# Nanobody swaps against an acylphosphatase

The target was acylphosphatase from *Anaeramoeba flamelloides*.

Target sequence: MTESVTKYFRAIGDVQGVFFRKTICLAAKFKGLVGGASNLSNGQVEFILTGKEDTISQLIKSIEKTKPLNNFGAEVIDVLEVKKGRDLESHQMTTLNVTSFSMLHTYI

Starting nanobody, numbered sequentially along the chain: QVQLQESGGGLVQAGGSLRLSCAASGRTDSLYTMGWFRQAPGKEREFVTAIHAIRNKTNYADSVKGRFTISRDNAKNTAYLQMNSLKPEDTAVYYCAGGDLYTTRRAERYDYWGQGTQVTVSS

Modelled complex:
Amino acid sequence: MTESVTKYFRAIGDVQGVFFRKTICLAAKFKGLVGGASNLSNGQVEFILTGKEDTISQLIKSIEKTKPLNNFGAEVIDVLEVKKGRDLESHQMTTLNVTSFSMLHTYI
Amino acid sequence: QVQLQESGGGLVQAGGSLRLSCAASGRTDSLYTMGWFRQAPGKEREFVTAIHAIRNKTNYADSVKGRFTISRDNAKNTAYLQMNSLKPEDTAVYYCAGGDLYTTRRAERYDYWGQGTQVTVSS
């Protein structure tokens, strides 16, 4: 049986003020992952993903490869896995509360 | 302040090559991203490529991938754009731009701009 894993990440790039958190959470939700994302004061975004490890890996590869990530120009330079970040419930946006809107087009 | 000066533009036949240079001067310690944009008459300025201080990662518009190569000489504070297999569609004024650590392809994120150099590709 494949167990769920939880992984913590930081995104570096043009990731604030461009619907990046929403884009990540929508993509994660569509793939059956649970996750959350928060803007950091240094301009990075931290995010958490829980689910099948290969699905998390596929999403991370998609985030790194797809340029831009959405029609608002969100784009990462790098994604770093970190040892621990904030818990899911502490995130500004989560897969549990995320919604789309008609002007947002995501490409991941 | 940072000043950016492009050079190397000109007229070239389709299939040809050009190498553009962008020399940065002034307070270049905050110049983490150097990029190239271009603007053809009657069109909006569009992203071409950028090189980032973060692990020297590079980024290319789909229309130039495999034909253009960006590089950077940190000792000279100069970025280079090698343009190969040029097409008439590449005709534009090419602008060098400089931005911060997080700058990627959105033009409004770039703080510094050169005056531009004309590249004309004849058929």

All structures and outcomes here were computed, and none was tested experimentally.

## CDR3 and the target's acidic residues

Step 1 paired Thr104Leu with Arg105Ser in the binder's CDR3. Thr104 had rested against target Asp14, Glu75 and Ile77, while Arg105 lay along target Lys67 and formed a salt bridge with Glu75. The predicted effect was strongly negative, with no reliable pose. Serine cannot replace that charge, and leucine may have fitted poorly between two carboxylates.

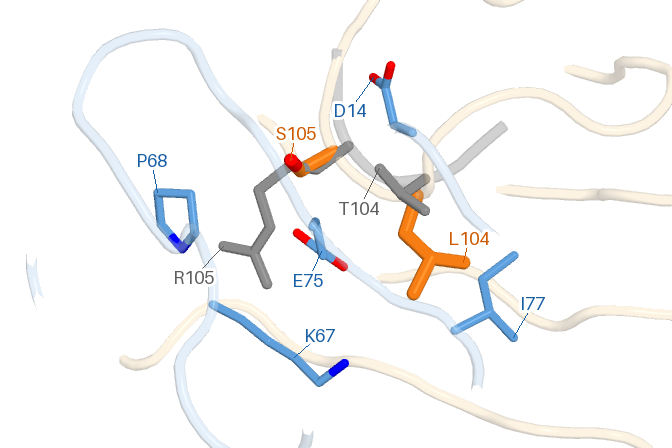
Thr104Leu and Arg105Ser near target Asp14, Lys67, Glu75 and Ile77, with old side chains gray, new ones orange and target residues blue. Throughout, dashed lines are the polar contacts of just the one model drawn; the discussion ignores those that don't recur across predictions.

Step 2 combined His52Tyr, at a CDR2 residue touching target Ile77, with Arg105Gln, at the partner of target Glu75. The variant came out far behind the starting design and could not be placed confidently. Glutamine is long and polar but neutral, so the missing charge was again a suspect, as was tyrosine's bulk.

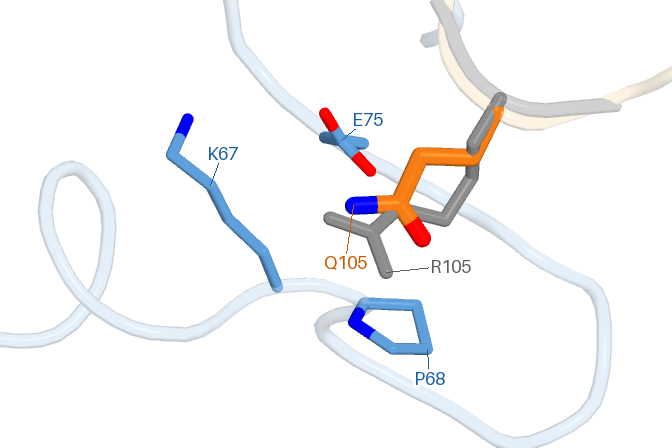
Arg105Gln beside target Lys67, Pro68 and Glu75.

Step 3 brought Thr104Glu and Arg109Lys. Both original residues had contacted target Asp14, the arginine through a salt bridge. The pair was predicted to be severely damaging, and the pose became uncertain. Lysine kept the positive charge, but a glutamate close to target Asp14 and Glu75 would probably be repelled.

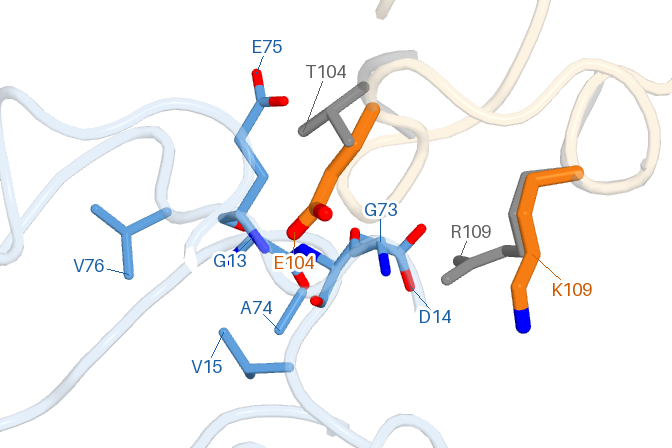
Thr104Glu and Arg109Lys with target Gly13, Asp14 and Glu75.

## Contacts around target Ile12, Ile77 and Asp78

In step 4, Lys57Asn replaced a residue that lay against target Ile77 and paired with Asp78, while Leu101Phe replaced one that only grazed Ile77. The variant was predicted to bind much more weakly, without a settled pose. Asparagine gave up both reach and charge, though the phenylalanine could also have been responsible.

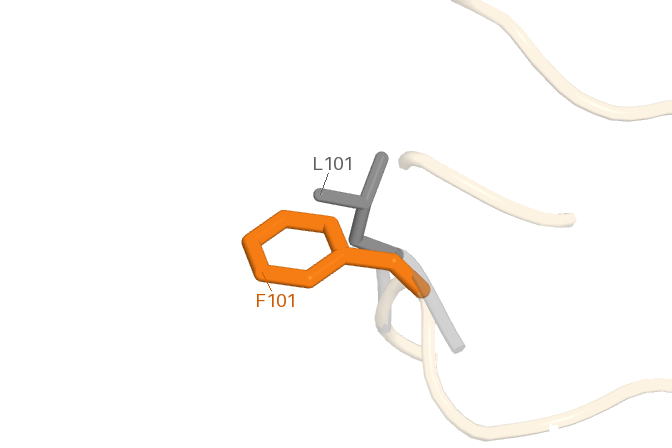
Leu101Phe, with no target residue near enough to be drawn.

Step 5 made Tyr102Asp and Thr104Tyr. Tyr102 had nestled among target Ile12, Gly13, Gly43 and Gln44, hydrogen bonding to the backbones of Asp14 and Asn42; Thr104 had sat between target Asp14, Glu75 and Ile77. The change was predicted to be highly deleterious, and no convincing complex emerged. A small acid could hardly cover the ring's footprint, and tyrosine may have crowded position 104.

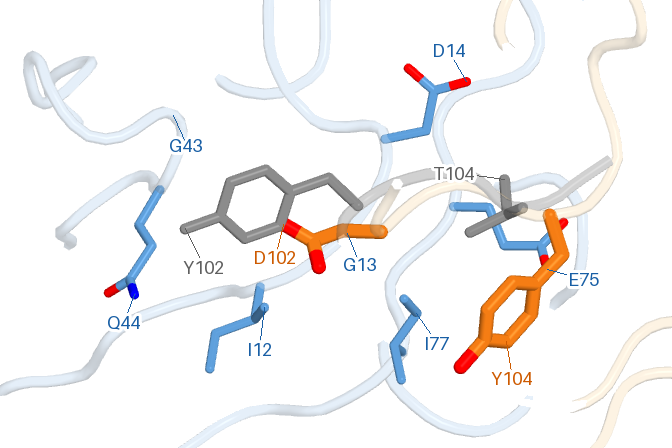
Tyr102Asp and Thr104Tyr among target Ile12, Asp14, Gln44, Glu75 and Ile77.

Step 6 tried Tyr102His and Arg105His, changing the ring beside target Ile12 and the partner of target Glu75. This fell far behind in the prediction, with no trustworthy placement. Histidine is shorter than either residue and mostly uncharged, so it plausibly preserved neither the packing nor the salt bridge.

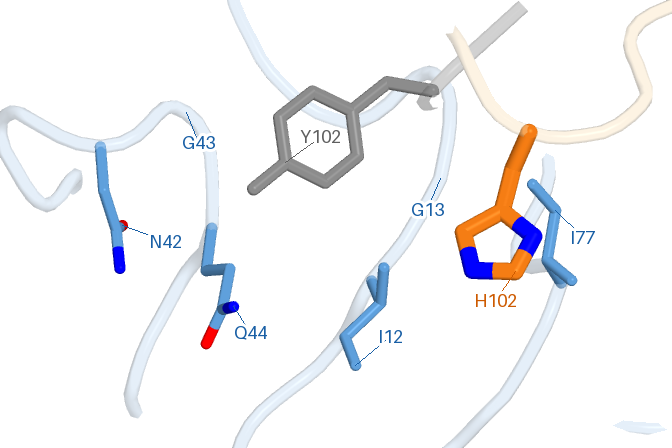
Tyr102His near target Ile12, Asn42, Gly43 and Gln44.

Step 7 introduced Arg55Ala and Arg106Lys, where the arginines had formed salt bridges with target Asp78 and Asp14, respectively. The predicted effect was again heavily negative and the pose unresolved. Alanine removed one ion pair outright, while lysine may have been an imperfect substitute for arginine's broad hydrogen-bonding group.

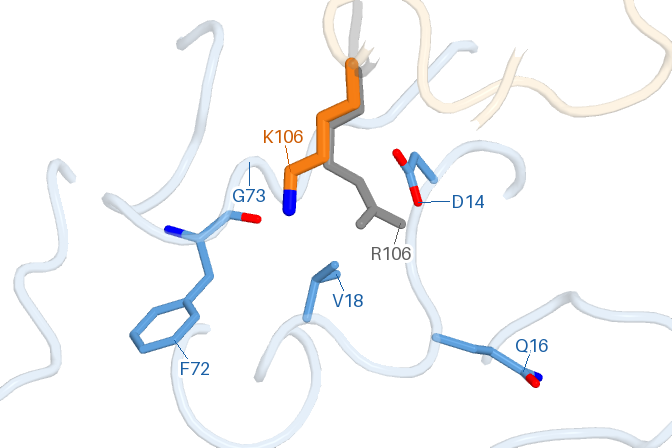
Arg106Lys near target Asp14, Gln16 and Val18.

Step 8 joined His52Leu to Asp100Leu. His52 had leaned on target Ile77, and Asp100 had no consistent contact. The pair was predicted to be highly advantageous and became the current lead.

The pose shifted, leaving Leu52 just brushing target Ile12 and Ile77, and Leu100 grazing target Asn42. Binder Tyr32 now met target Asn42, and binder Ile54 and Arg55 reached target Leu80. In exchange, Ile54 left target Ile77, Tyr102 left target Gly13, and Lys57 lost its salt bridge to target Asp78. The leucines' own contacts seemed too light to explain the gain. Removing an acid near an acidic surface, or reseating the loops, may have helped, but neither swap could be credited alone.

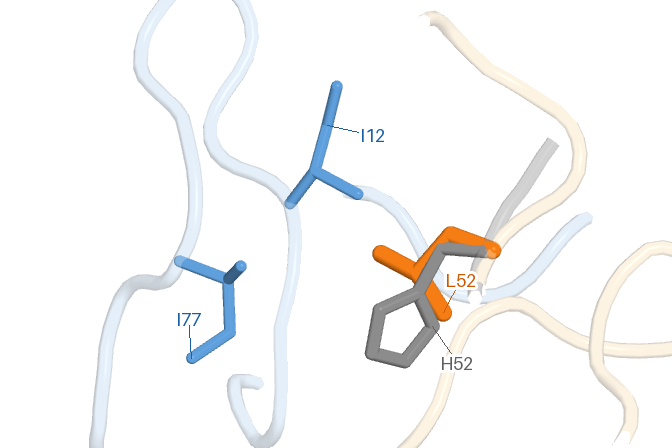
His52Leu beside target Ile12 and Ile77, with the old binder laid onto the new pose.

## CDR2 and the neighboring loops

Step 9 added Arg55Ile and Thr103Tyr to the current lead. Arg55 had paired with target Asp78 and touched Leu80, and Thr103 had hydrogen bonded to target Asp14. The variant was predicted to bind far more weakly and had no dependable pose. Isoleucine might have suited target Leu80, but like alanine it offered Asp78 nothing, and tyrosine would have displaced the threonine's hydroxyl.

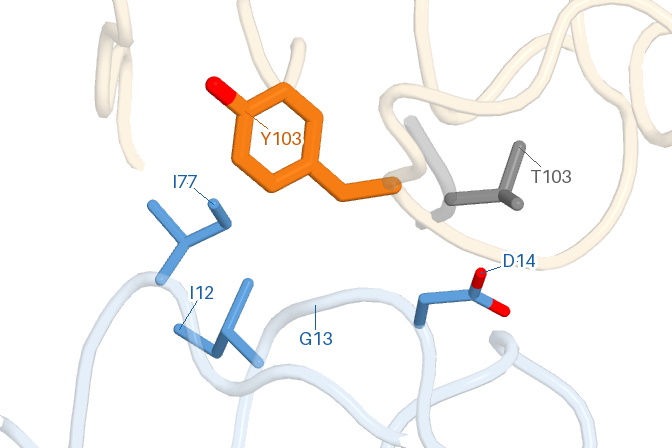
Thr103Tyr near target Ile12, Gly13, Asp14 and Ile77.

Step 10 tested Leu52Asp and Thr58Trp. Both old residues had lightly touched target Ile77, and Leu52 also target Ile12. The swaps were predicted to be very damaging, leaving the binder's position unclear. A carboxylate facing two isoleucines would be costly to bury, and tryptophan may have been too large.

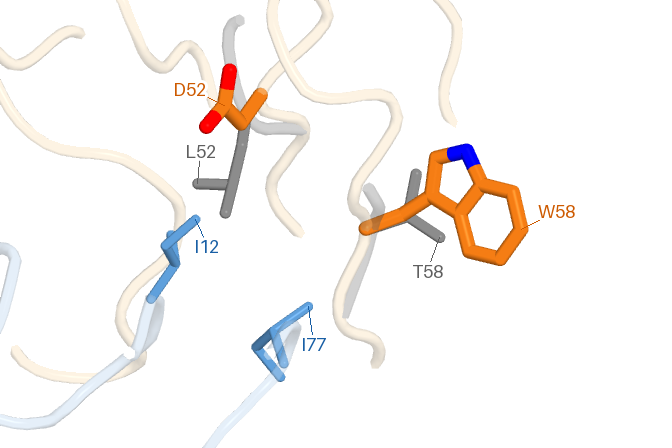
Leu52Asp and Thr58Trp near target Ile12 and Ile77.

In step 11, Thr58Ile changed that marginal contact with target Ile77, and Thr103Leu changed the hydrogen-bond partner of target Asp14. The design came out well behind in the prediction, a large drop with no credible pose. Both replacements tried at 103 were bulkier than threonine, suggesting that a small hydroxyl mattered there, although neither was tested alone.

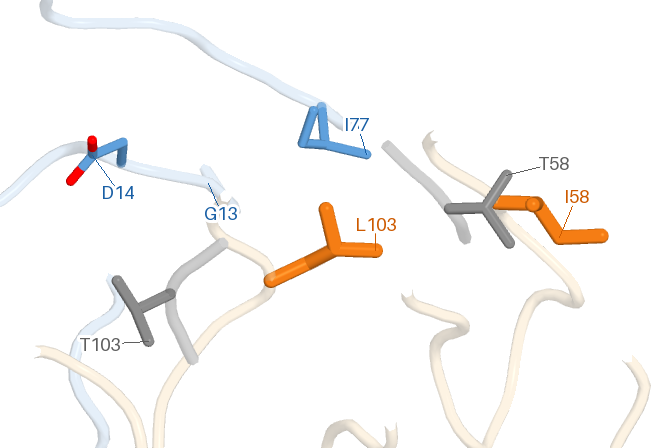
Thr103Leu and Thr58Ile with target Gly13, Asp14 and Ile77.

Step 12 combined Leu52Ile, at the light contact with target Ile12 and Ile77, and Ile54Lys, at a residue lying against target Ile12 and Leu80. The predicted effect was sharply negative, and docking was uncertain. Putting a charge on that hydrophobic patch seemed the likelier cause, though isoleucine's different branching could have contributed.

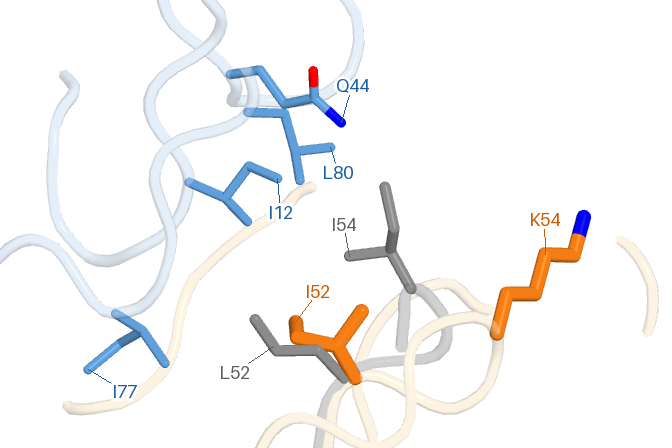
Ile54Lys and Leu52Ile near target Ile12, Gln44, Ile77 and Leu80.

Step 13 made Tyr32Asn in CDR1 and Ala53Ser in CDR2. Tyr32 had rested on target Asn42, while Ala53 had no lasting contact. This was predicted to be beneficial, and the variant became the current lead. Neither new residue touched the target consistently. Binder Arg105 gained packing against target Asp14, and binder Ile54 lost target Leu80. These contacts did not clearly explain the improvement, which may have been an indirect effect on loop shape.

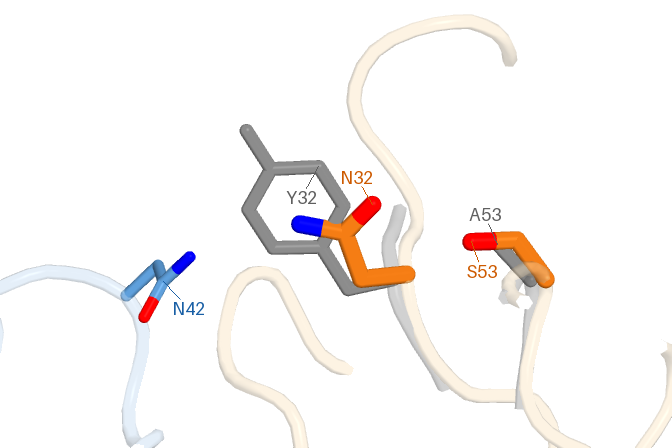
Tyr32Asn and Ala53Ser, with target Asn42.

## Around target Asn42 and Glu75

Step 14 applied Leu101His and Arg105Asn to the current lead. Leu101 by then lay against target Asn42 and Gly43. Arg105 paired with target Glu75, pressed on Asp14 and hydrogen bonded to it through its own backbone. The result was predicted to be strongly deleterious, with no well-defined complex. Asparagine lacked the charge for the salt bridge, and histidine may have packed less well than leucine.

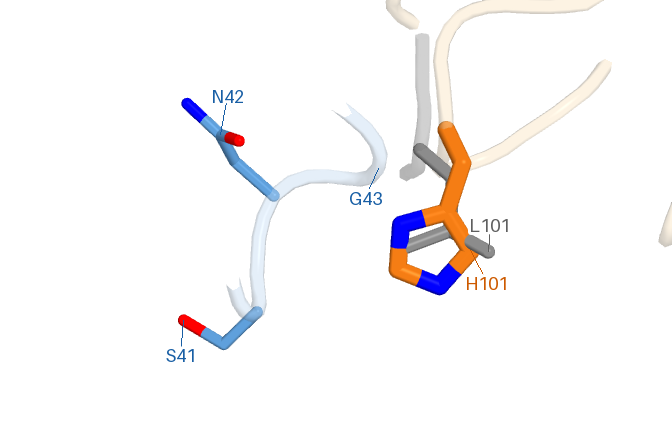
Leu101His beside target Ser41, Asn42 and Gly43.

Step 15 coupled Thr58Trp, at the faint contact with target Ile77, to Asn59Tyr, at a residue that touched Ile77 and hydrogen bonded to target Glu75. The variant trailed far behind in the prediction and could not be docked with confidence. Two adjacent aromatics may have overfilled this edge and broken the hydrogen bond.

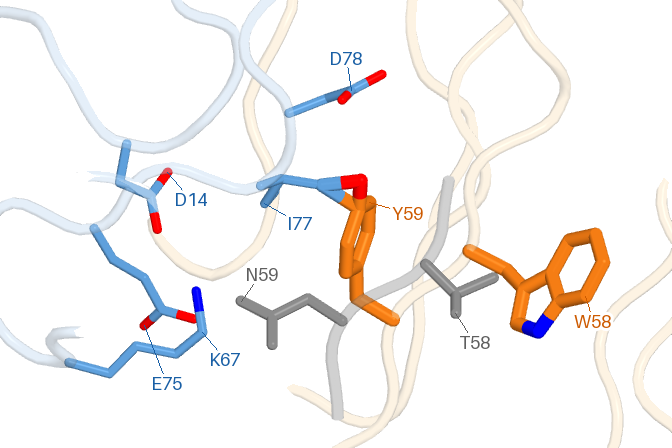
Asn59Tyr and Thr58Trp near target Lys67, Glu75, Ile77 and Asp78.

Step 16 paired Ile54Leu, at the contact with target Ile12, and Arg105His, at the residue spanning target Asp14 and Glu75. The design was predicted to bind much more weakly, although it retained a pose. Leu54 still met target Ile12. His105 packed against and hydrogen bonded to both acids and bonded to the backbone of target Gly73, but made no salt bridge. Binder Thr104 and Arg106 gained packing on target Ile77 and Asp14, respectively, while Arg55 left target Leu80 and Tyr102 lost its packing and backbone bond with target Asn42. The new contacts apparently could not offset those losses.

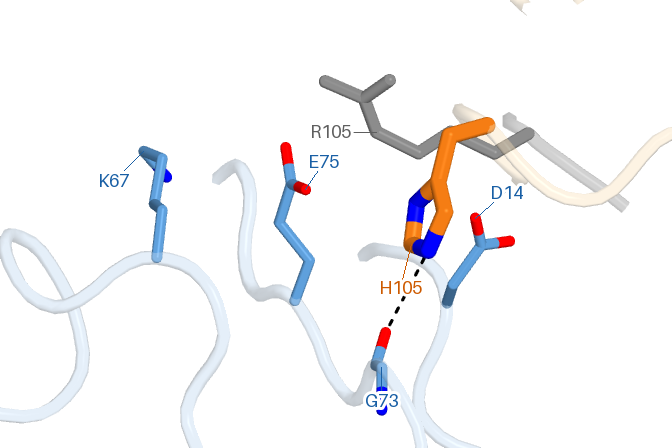
Arg105His with target Asp14, Lys67, Gly73 and Glu75.

## The resulting interface

The best design came from step 13 and carried Tyr32Asn, His52Leu, Ala53Ser and Asp100Leu. It was predicted to be far better than the start, with a confidently modelled interface.

Final sequence: QVQLQESGGGLVQAGGSLRLSCAASGRTDSLNTMGWFRQAPGKEREFVTAILSIRNKTNYADSVKGRFTISRDNAKNTAYLQMNSLKPEDTAVYYCAGGLLYTTRRAERYDYWGQGTQVTVSS

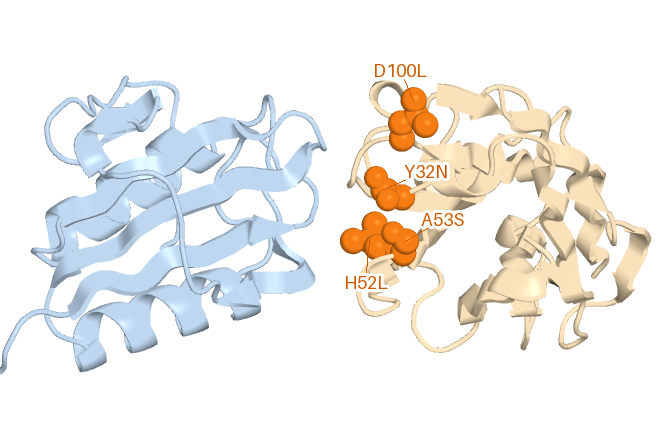
The final complex, with the target pale blue, the binder pale orange and side chains differing from the start as orange spheres.

The predictions favored a binder that met the target's acids with positive charges and small polar groups. Binder Arg105 paired with target Glu75, and Arg55 with target Asp78; every variant replacing either fell far behind. Binder Thr103 and Thr104 hydrogen bonded to target Asp14, and Asn59 to target Glu75. Binder Arg106 and Arg109 ended up bonding to target Gln16.

Alongside these, the predictions favored nonpolar packing: binder Leu52 and the long stem of Lys57 on target Ile77, Ile54 on target Ile12, Leu101 on target Asn42 and Gly43, and the Tyr102 ring against target Ile12, Asn42 and Gln44.

They disfavored acids at binder positions 102 and 104, charges at 52 and 54, and bulkier residues at 58, 59, 103 and 104. Both gains came from changing residues with few or no contacts while keeping the arginines and Tyr102. Because every step changed two residues, these preferences for individual positions remained inferences.